# Mutating an antibody against a phage integrase SAM-like domain

The target is a phage integrase SAM-like domain-containing protein from Bacteroidota.

Target sequence: MGKVKLRKKPISKGRMTLYLDIYPPVPNLNKKKFIRFHYLRLYIYQSPKLKVEKTHNRETLNLAKNICAKRQLEIQNRSV

Starting antibody Fv, each chain numbered sequentially: VH: EVQLVESGGGLVQPGGSLRLSCAASGFTINNYEIHWVRQAPGKGLEWVASIYANDGLEYYADSVKGRFTISADTSKNTAYLQMNSLRAEDTAVYYCARGDTDEDENSAYYLDYWGQGTLVTVSS VL: DIQMTQSPSSLSASVGDRVTITCRASQSFSDDVAWYQQKPGKAPKLLIYSDDKLHSGVPSRFSGSRSGTDFTLTISSLQPEDFATYYCQQNDFFGVTFGQGTKVEIK

Co-folded model of the target and the binder:
């Protein structure tokens, strides 16, 4: 019963970083660790004021949501 | 700047109930996990529960599952721990803490800011 | 199911001493460790996260390291304010697991 959730948190310069919470954690055999949090290296403005900033946020969030959904399907297909 | 303040502790009889509050300031709780950790007198730290308000995920230690309920009211920037069917072994100082993660891919979660705690005493 | 075995349970030291505290994880697949300091009557305070990264405002005499499943907190020159109990912490599947603590006392 795996779940993938899109999360965000504030970082410097008025931005937010986007990451996935992958639960339960998946093994990474190369690092001998479990991976729960996967940072997308995608960023949005915390308080967008300009149209270009609002457009950036919308497009970036749409991309992040698509990535999240694809990862969710991968986990569901493996558990079936 | 980041602060967490617990309240609601007190003396209660076995089988009783209490609700603890964790008021946050300096950040919005929506984007962080909020954890409850307790410490019985003279003992070590024991994790109790966590919530991530934005996705509604709640986790509980086996020792409290079915008796305690964690929740959050994002409009008040406050998390809660509803404790029912209290037992003597629940006697402890209860801390709330903010959870965060590092950008390195891992399962690590660390508790970067803690409240000062509220004492719950369960005594006949 | 990860268990954290912390050693020693207590130690006595003098100001200026080098102090080393160890946590061992029970599994070969282990996550990064955090270290906390707790003084009597006070809340725990984060010192080290991700094995070896200092939290904001923590003095540089504190350091963390990892060798396999053994994790170490070192205080290079113990100061009077460092007499406290120290806890290691790792995540388990559903939450966090703390070591049992190490009390550092004045000799």
């Amino acid at each position: 019963m795996g779940k993938v959730k899109l999360r965000k948190k504030p970082i410097s310069k008025g931005r937010m970083t986007l990451y996935l919470d992958i639960y339960p954690p998946v093994p990474n055999l190369n690092k001998k660790k479990f991976i729960r949090f996967h940072y997308l290296r995608l960023y949005i403005y915390q308080s967008p004021k300009l149209k270009v900033e609002k457009t950036h946020n919308r497009e970036t969030l749409n991309l992040a949501k698509n990535i999240c959904a694809k990862r969710q399907l991968e986990i569901q297909n493996r558990s079936v | 700047e980041v602060q967490l303040v617990e309240s609601g502790g007190g003396l209660v009889q076995p089988g009783g109930s209490l609700r603890l509050s964790c008021a946050a300031s300096g950040f919005t709780i929506n984007n962080y996990e909020i954890h409850w950790v307790r410490q019985a007198p003279g003992k070590g730290l024991e994790w109790v529960a966590s919530i991530y308000a934005n996705d509604g995920l709640e986790y509980y230690a086996d020792s409290v599952k079915g008796r305690f309920t964690i929740s959050a009211d994002t409009s008040k920037n406050t998390a809660y721990l509803q404790m029912n069917s209290l037992r003597a072994e629940d006697t402890a100082v209860y801390y709330c803490a903010r959870g965060d993660t590092d950008e390195d891919e891992n399962s690590a979660y660390y508790l970067d800011y803690w409240g000062q705690g509220t004492l719950v005493t369960v005594s006949s | 199911d990860i268990q954290m075995t912390q050693s020693p349970s207590s130690l006595s030291a003098s100001v200026g001493d080098r102090v080393t505290i160890t946590c061992r994880a029970s599994q070969s697949f282990s996550d990064d460790v955090a270290w906390y300091q707790q003084k009597p009557g006070k809340a725990p305070k984060l010192l080290i996260y991700s094995d070896d990264k200092l939290h904001s405002g923590v003095p540089s005499r504190f350091s963390g390291s990892r060798s396999g499943t053994d994790f170490t907190l070192t205080i290079s020159s113990l100061q009077p304010e460092d007499f406290a109990t120290y806890y290691c912490q790792q995540n388990d599947f559903f939450g966090v697991t703390f070591g049992q603590g190490t009390k550092v006392e004045i000799k």

All structures and binding changes here are computed predictions, unconfirmed by measurement.

## Round 1: L:N91E

With L:N91E, in CDR-L3 of the light chain (L:), predicted affinity falls sharply. L:Asn91 has no steady target contact and the mutant cannot be placed reliably, so contacts do not explain the loss. The starting design remains the reference, the best so far.

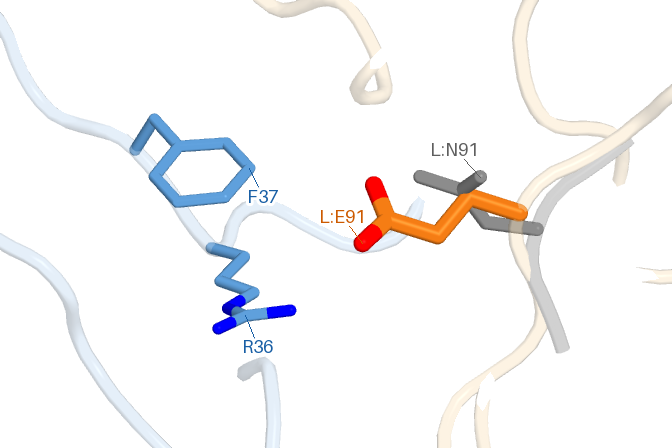
L:N91E overlaid on the reference pose near target Arg36 and Phe37, with the old side chain gray, the new one orange and target residues blue. Here and below, any dashes link polar atoms that lie close in one sampled model; some don't hold up in repeat predictions, and the text doesn't count them.

## Round 2: H:Y52Q + H:E105F

The heavy-chain (H:) pair H:Y52Q + H:E105F is predicted to destabilize the complex greatly. In the reference, H:Tyr52 in CDR-H2 rests against target Arg7, and H:Glu105 in CDR-H3 hydrogen-bonds to target His38. The mutant has no dependable pose, and losing either interaction could be responsible.

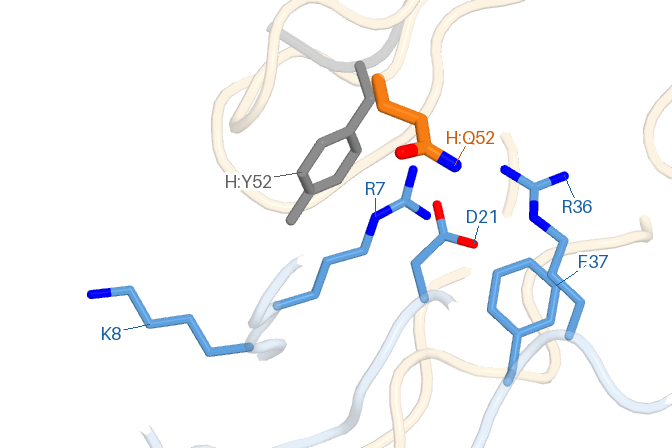
H:Y52Q overlaid on the reference pose near target Arg7, Lys8 and Asp21.

## Round 3: H:S107F + L:F94L

Predicted affinity falls steeply with H:S107F + L:F94L. H:Ser107 in CDR-H3 pairs backbone to backbone with target Phe34, while L:Phe94 in CDR-L3 lies against target Tyr23. A bulky ring may disrupt that pairing, but the mutant's placement is uncertain.

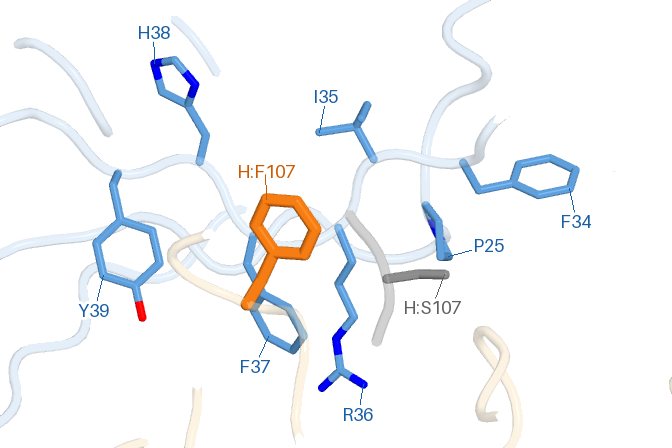
H:S107F overlaid on the reference pose near target Phe34, Ile35 and Arg36.

## Round 4: H:S107D + L:D32K

H:S107D + L:D32K is predicted to destabilize the complex. The first mutation puts a charge beside target Phe34; the second reverses the CDR-L1 charge that forms a salt bridge with target Lys33. Repulsion between lysines is plausible, though no reliable pose supports it.

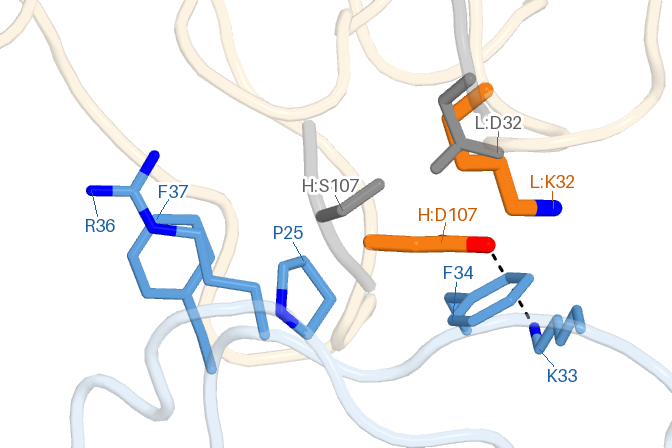
H:S107D + L:D32K with target Lys33 and Phe34.

## Round 5: H:Y52G + L:F93G

For H:Y52G + L:F93G, predicted affinity falls far below the reference. The glycines remove one ring from target Arg7 and another from target Pro24 and Pro25. Lost packing or looser loops could explain why no convincing pose emerges.

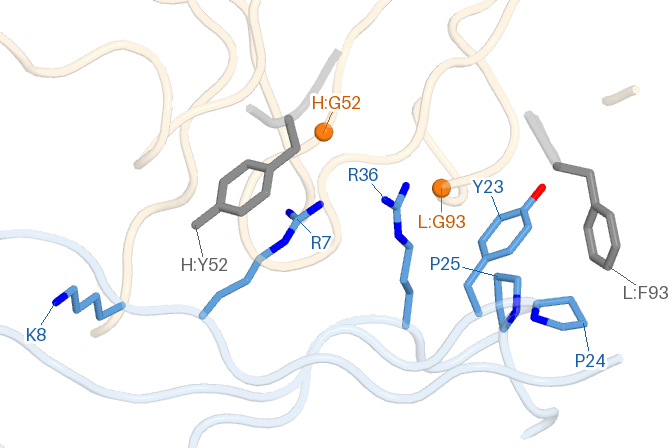
H:Y52G + L:F93G overlaid on the reference pose near target Arg7, Pro24 and Pro25.

## Round 6: H:Y52W + L:D32Y

With H:Y52W + L:D32Y, predicted affinity falls. Tryptophan enlarges the ring beside target Arg7, and neutral tyrosine cannot keep the salt bridge to target Lys33. Either could matter, and the new contacts cannot be modelled with confidence.

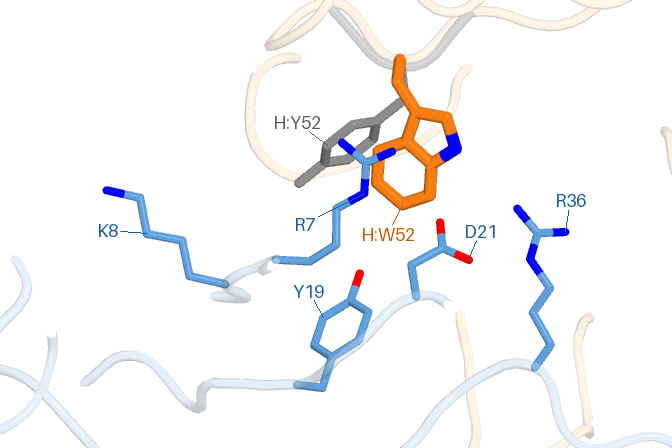
H:Y52W with target Arg7, Tyr19 and Asp21.

## Round 7: L:S28P + L:F29M

The CDR-L1 pair L:S28P + L:F29M leaves predicted affinity about the same. Methionine covers the same target patch as phenylalanine (Pro27, Leu29, Lys32, Lys33 and Phe34), suggesting that nonpolar bulk suffices. Proline gives up only a glancing contact with target Lys32. The starting design stays the reference.

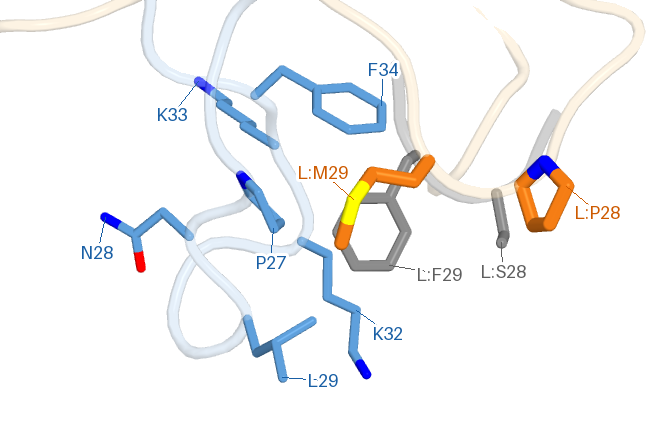
L:S28P + L:F29M with target Pro27, Leu29, Lys32 and Phe34.

## Round 8: H:N31Y + L:F93G

Predicted affinity rises with H:N31Y + L:F93G, and both mutations enter the reference. In CDR-H1, H:Asn31 only grazes the target, whereas tyrosine packs against target Lys8, Pro10 and Met16, whose nonpolar portions suit a ring. L:Gly93 gives up a backbone hydrogen bond to target Tyr23 and most contact with the adjacent prolines.

Elsewhere, H:Tyr32 shifts from target Pro10 to Lys9, and H:Asp104 gains a salt bridge with target Arg41. The new packing may outweigh the losses, but neither mutation is tested alone.

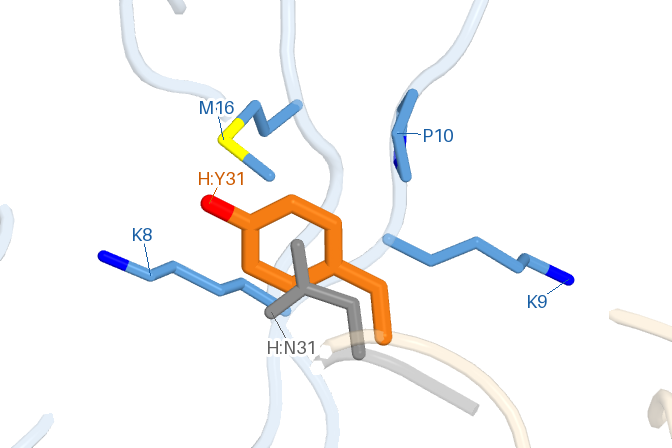
H:N31Y with target Lys8, Lys9, Pro10 and Met16.

## Round 9: H:Y52F

H:Y52F is predicted to destabilize the complex. The ring still meets target Arg7, but H:Glu33 loses its packing and salt bridge with that arginine. Since only a hydroxyl is removed, that group probably helps organize this charged cluster.

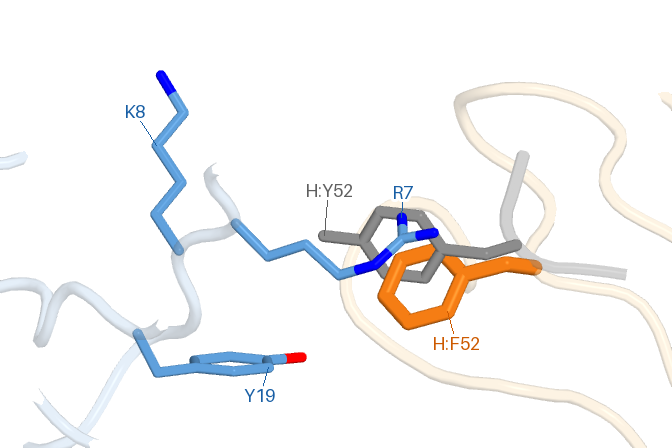
H:Y52F with target Arg7, Lys8 and Tyr19.

## Round 10: H:N106E + H:A108S

The CDR-H3 pair H:N106E + H:A108S is predicted to stabilize the complex and is carried forward. H:Asn106 touches target Ile35 and pairs with the backbone of target Phe37. Glutamate keeps the first contact and exchanges the second for packing against target Phe37 and His38, plus a hydrogen bond to that histidine, a suitable partner for a carboxylate.

H:Ser108 loses alanine's faint contact with target Phe37 but might contribute through loop shape. L:Ser30 and L:Asp31 also gain hydrogen bonds to the target backbone at Lys32 and Phe34, respectively.

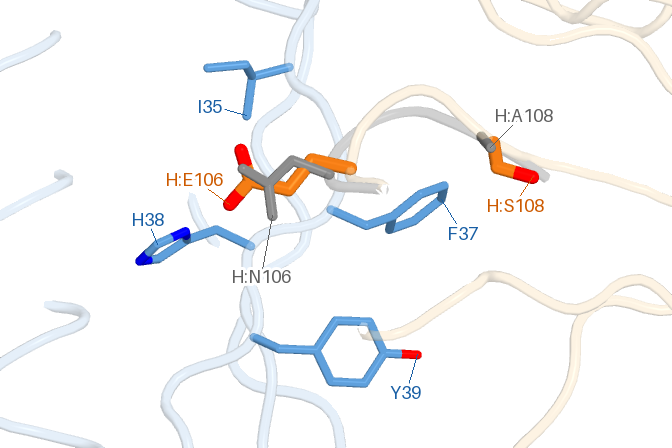
H:N106E + H:A108S with target Ile35, Phe37 and His38.

## Round 11: L:F94G

With L:F94G, predicted affinity rises, giving a new reference. Ring packing against target Tyr23 gives way to a hydrogen bond from the glycine backbone, and H:Ser107 regains a bond to the backbone of target Phe34. Glycine may let CDR-L3 bend into a better hydrogen-bonding position.

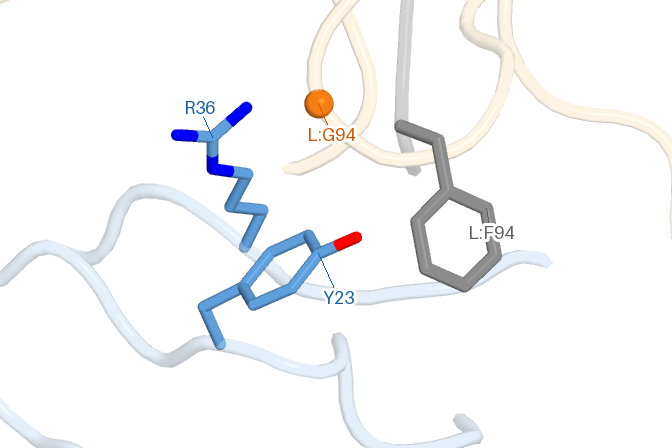
L:F94G with target Tyr23 and Arg36.

## Round 12: H:Y52W + L:S30T

Predicted affinity falls with H:Y52W + L:S30T. Threonine preserves serine's backbone bond to target Lys32. Tryptophan reaches target Phe37 as well as Arg7, but H:Glu33 loses its salt bridges to target Arg7 and Arg36, a likely cost.

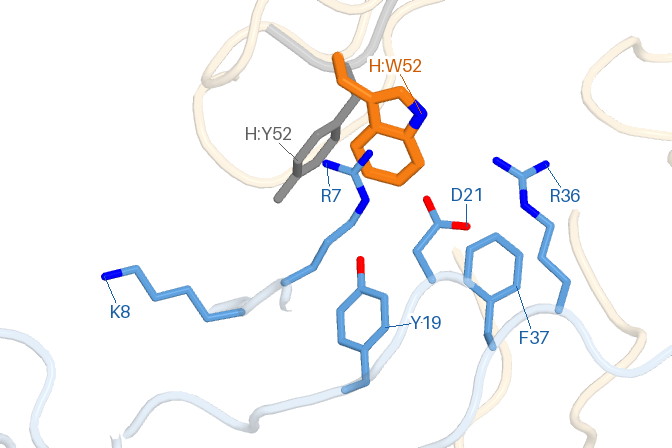
H:Y52W with target Arg7, Arg36 and Phe37.

## Round 13: H:Y52W

On its own, H:Y52W is predicted to destabilize the complex, so the loss does not require L:S30T. Again the larger ring adds contact with target Phe37 while the H:Glu33 salt bridges disappear. The extra packing apparently cannot pay for disturbing the charge network.

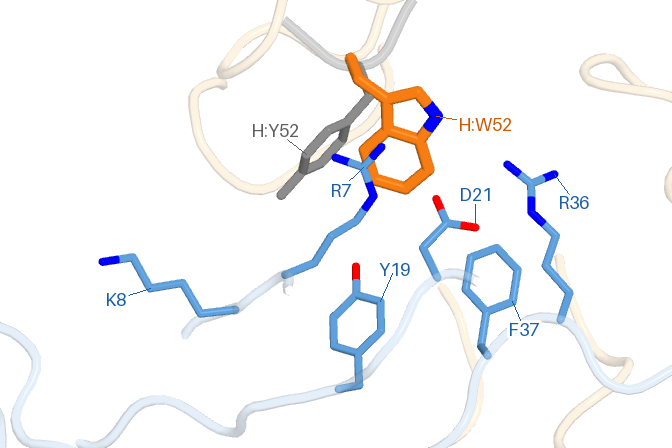
H:Y52W with target Arg7, Asp21, Arg36 and Phe37.

## Round 14: H:N54D + L:S30T

Predicted affinity is essentially unchanged by H:N54D + L:S30T, and neither mutation is kept. Position H:54 in CDR-H2 makes no lasting target contact with either side chain. The bond from L:30 to target Lys32 uses backbone atoms, which may explain why threonine is tolerated.

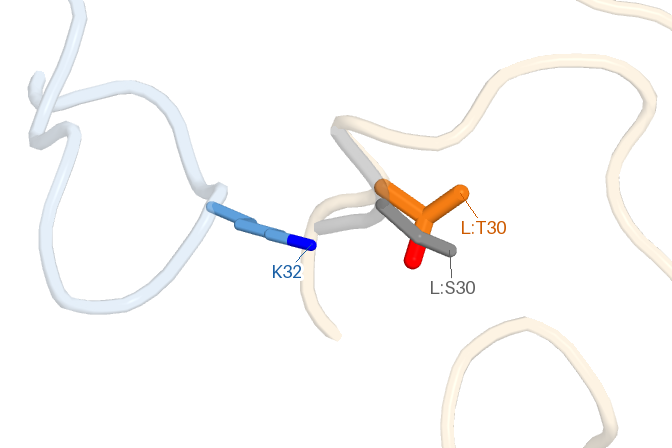
L:S30T with target Lys32.

## Round 15: H:S107Y + L:G93R

H:S107Y + L:G93R is predicted to destabilize the complex severely. Tyrosine leans on target Phe34 but loses serine's hydrogen bond to that backbone and its contact with target Lys33. Arginine packs against target Tyr23, which glycine only brushes. The lost bond or added bulk at either site could be responsible.

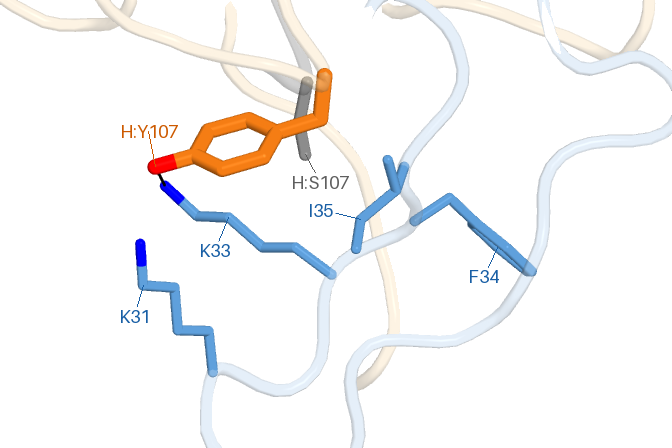
H:S107Y with target Lys33, Phe34 and Ile35.

## Round 16: H:L57Y

With H:L57Y in CDR-H2, predicted affinity falls sharply. Leucine lightly touches target Lys5 and Asp21. Tyrosine settles against that lysine, while H:Asp55 loses contact with it. Hydrogen bonds from H:Glu103 to target Tyr43 and from H:Ser107 to target Phe34 also vanish, suggesting that the ring shifts the wider interface.

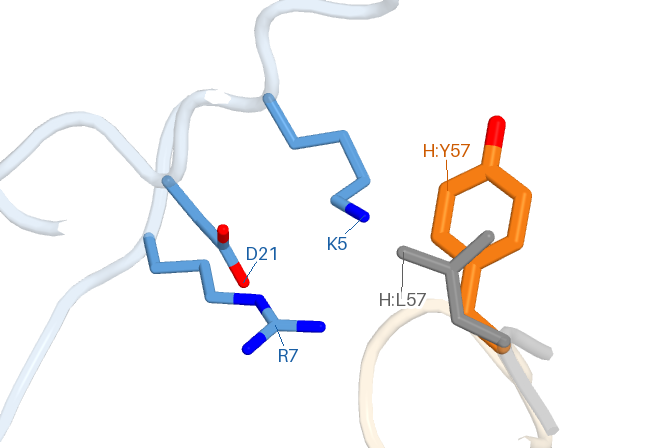
H:L57Y with target Lys5, Arg7 and Asp21.

## Round 17: H:D55T + L:D31L

H:D55T + L:D31L is predicted to destabilize the complex greatly. In the reference, H:Asp55 lies against target Lys5, and L:Asp31 contacts target Phe34 and hydrogen-bonds to its backbone. Removing two acids may weaken attraction to this basic surface, though the mutant has no trustworthy pose.

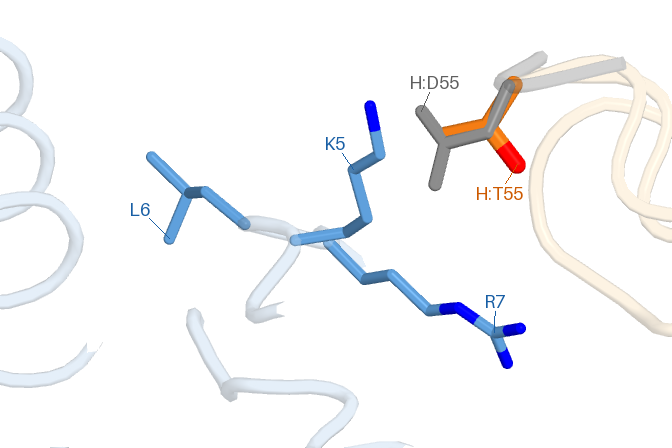
H:D55T overlaid on the reference pose near target Lys5, Leu6 and Arg7.

## Final design: H:N31Y + H:N106E + H:A108S + L:F93G + L:F94G

The round 11 reference is the best overall, with predicted affinity far above that of the starting design.

Final sequence: VH: EVQLVESGGGLVQPGGSLRLSCAASGFTINYYEIHWVRQAPGKGLEWVASIYANDGLEYYADSVKGRFTISADTSKNTAYLQMNSLRAEDTAVYYCARGDTDEDEESSYYLDYWGQGTLVTVSS VL: DIQMTQSPSSLSASVGDRVTITCRASQSFSDDVAWYQQKPGKAPKLLIYSDDKLHSGVPSRFSGSRSGTDFTLTISSLQPEDFATYYCQQNDGGGVTFGQGTKVEIK

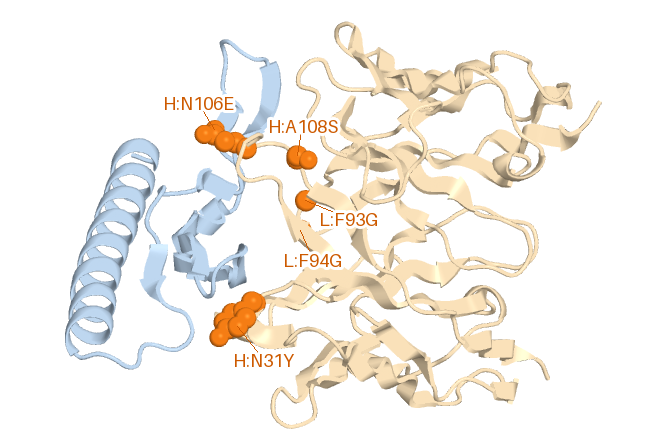
The final complex, with the target pale blue, the binder pale orange and side chains that differ from the start as orange spheres.

## What this target wants from a binder

The predictions favor acids facing the target's basic residues: H:Glu33 at Arg7 and Arg36, H:Asp100 at Lys9, H:Glu103 and H:Asp104 at Arg41, and L:Asp32 at Lys33. Most of these pairings are modelled contacts whose importance is not tested by mutation.

Beside target Arg7, they prefer H:Tyr52 to phenylalanine or tryptophan. Paired mutations also support tyrosine at H:31 against target Pro10 and Met16, glutamate at H:106 beside target His38, and either phenylalanine or methionine at L:29.

Small residues appear to suit sites of backbone hydrogen bonding: glycine at L:94, at least next to L:Gly93, and probably serine at H:107, whose replacements all come with a second mutation. The predictions disfavor glutamate at L:91, tyrosine at H:57, and extra packing gained at the expense of the H:Glu33 salt bridges.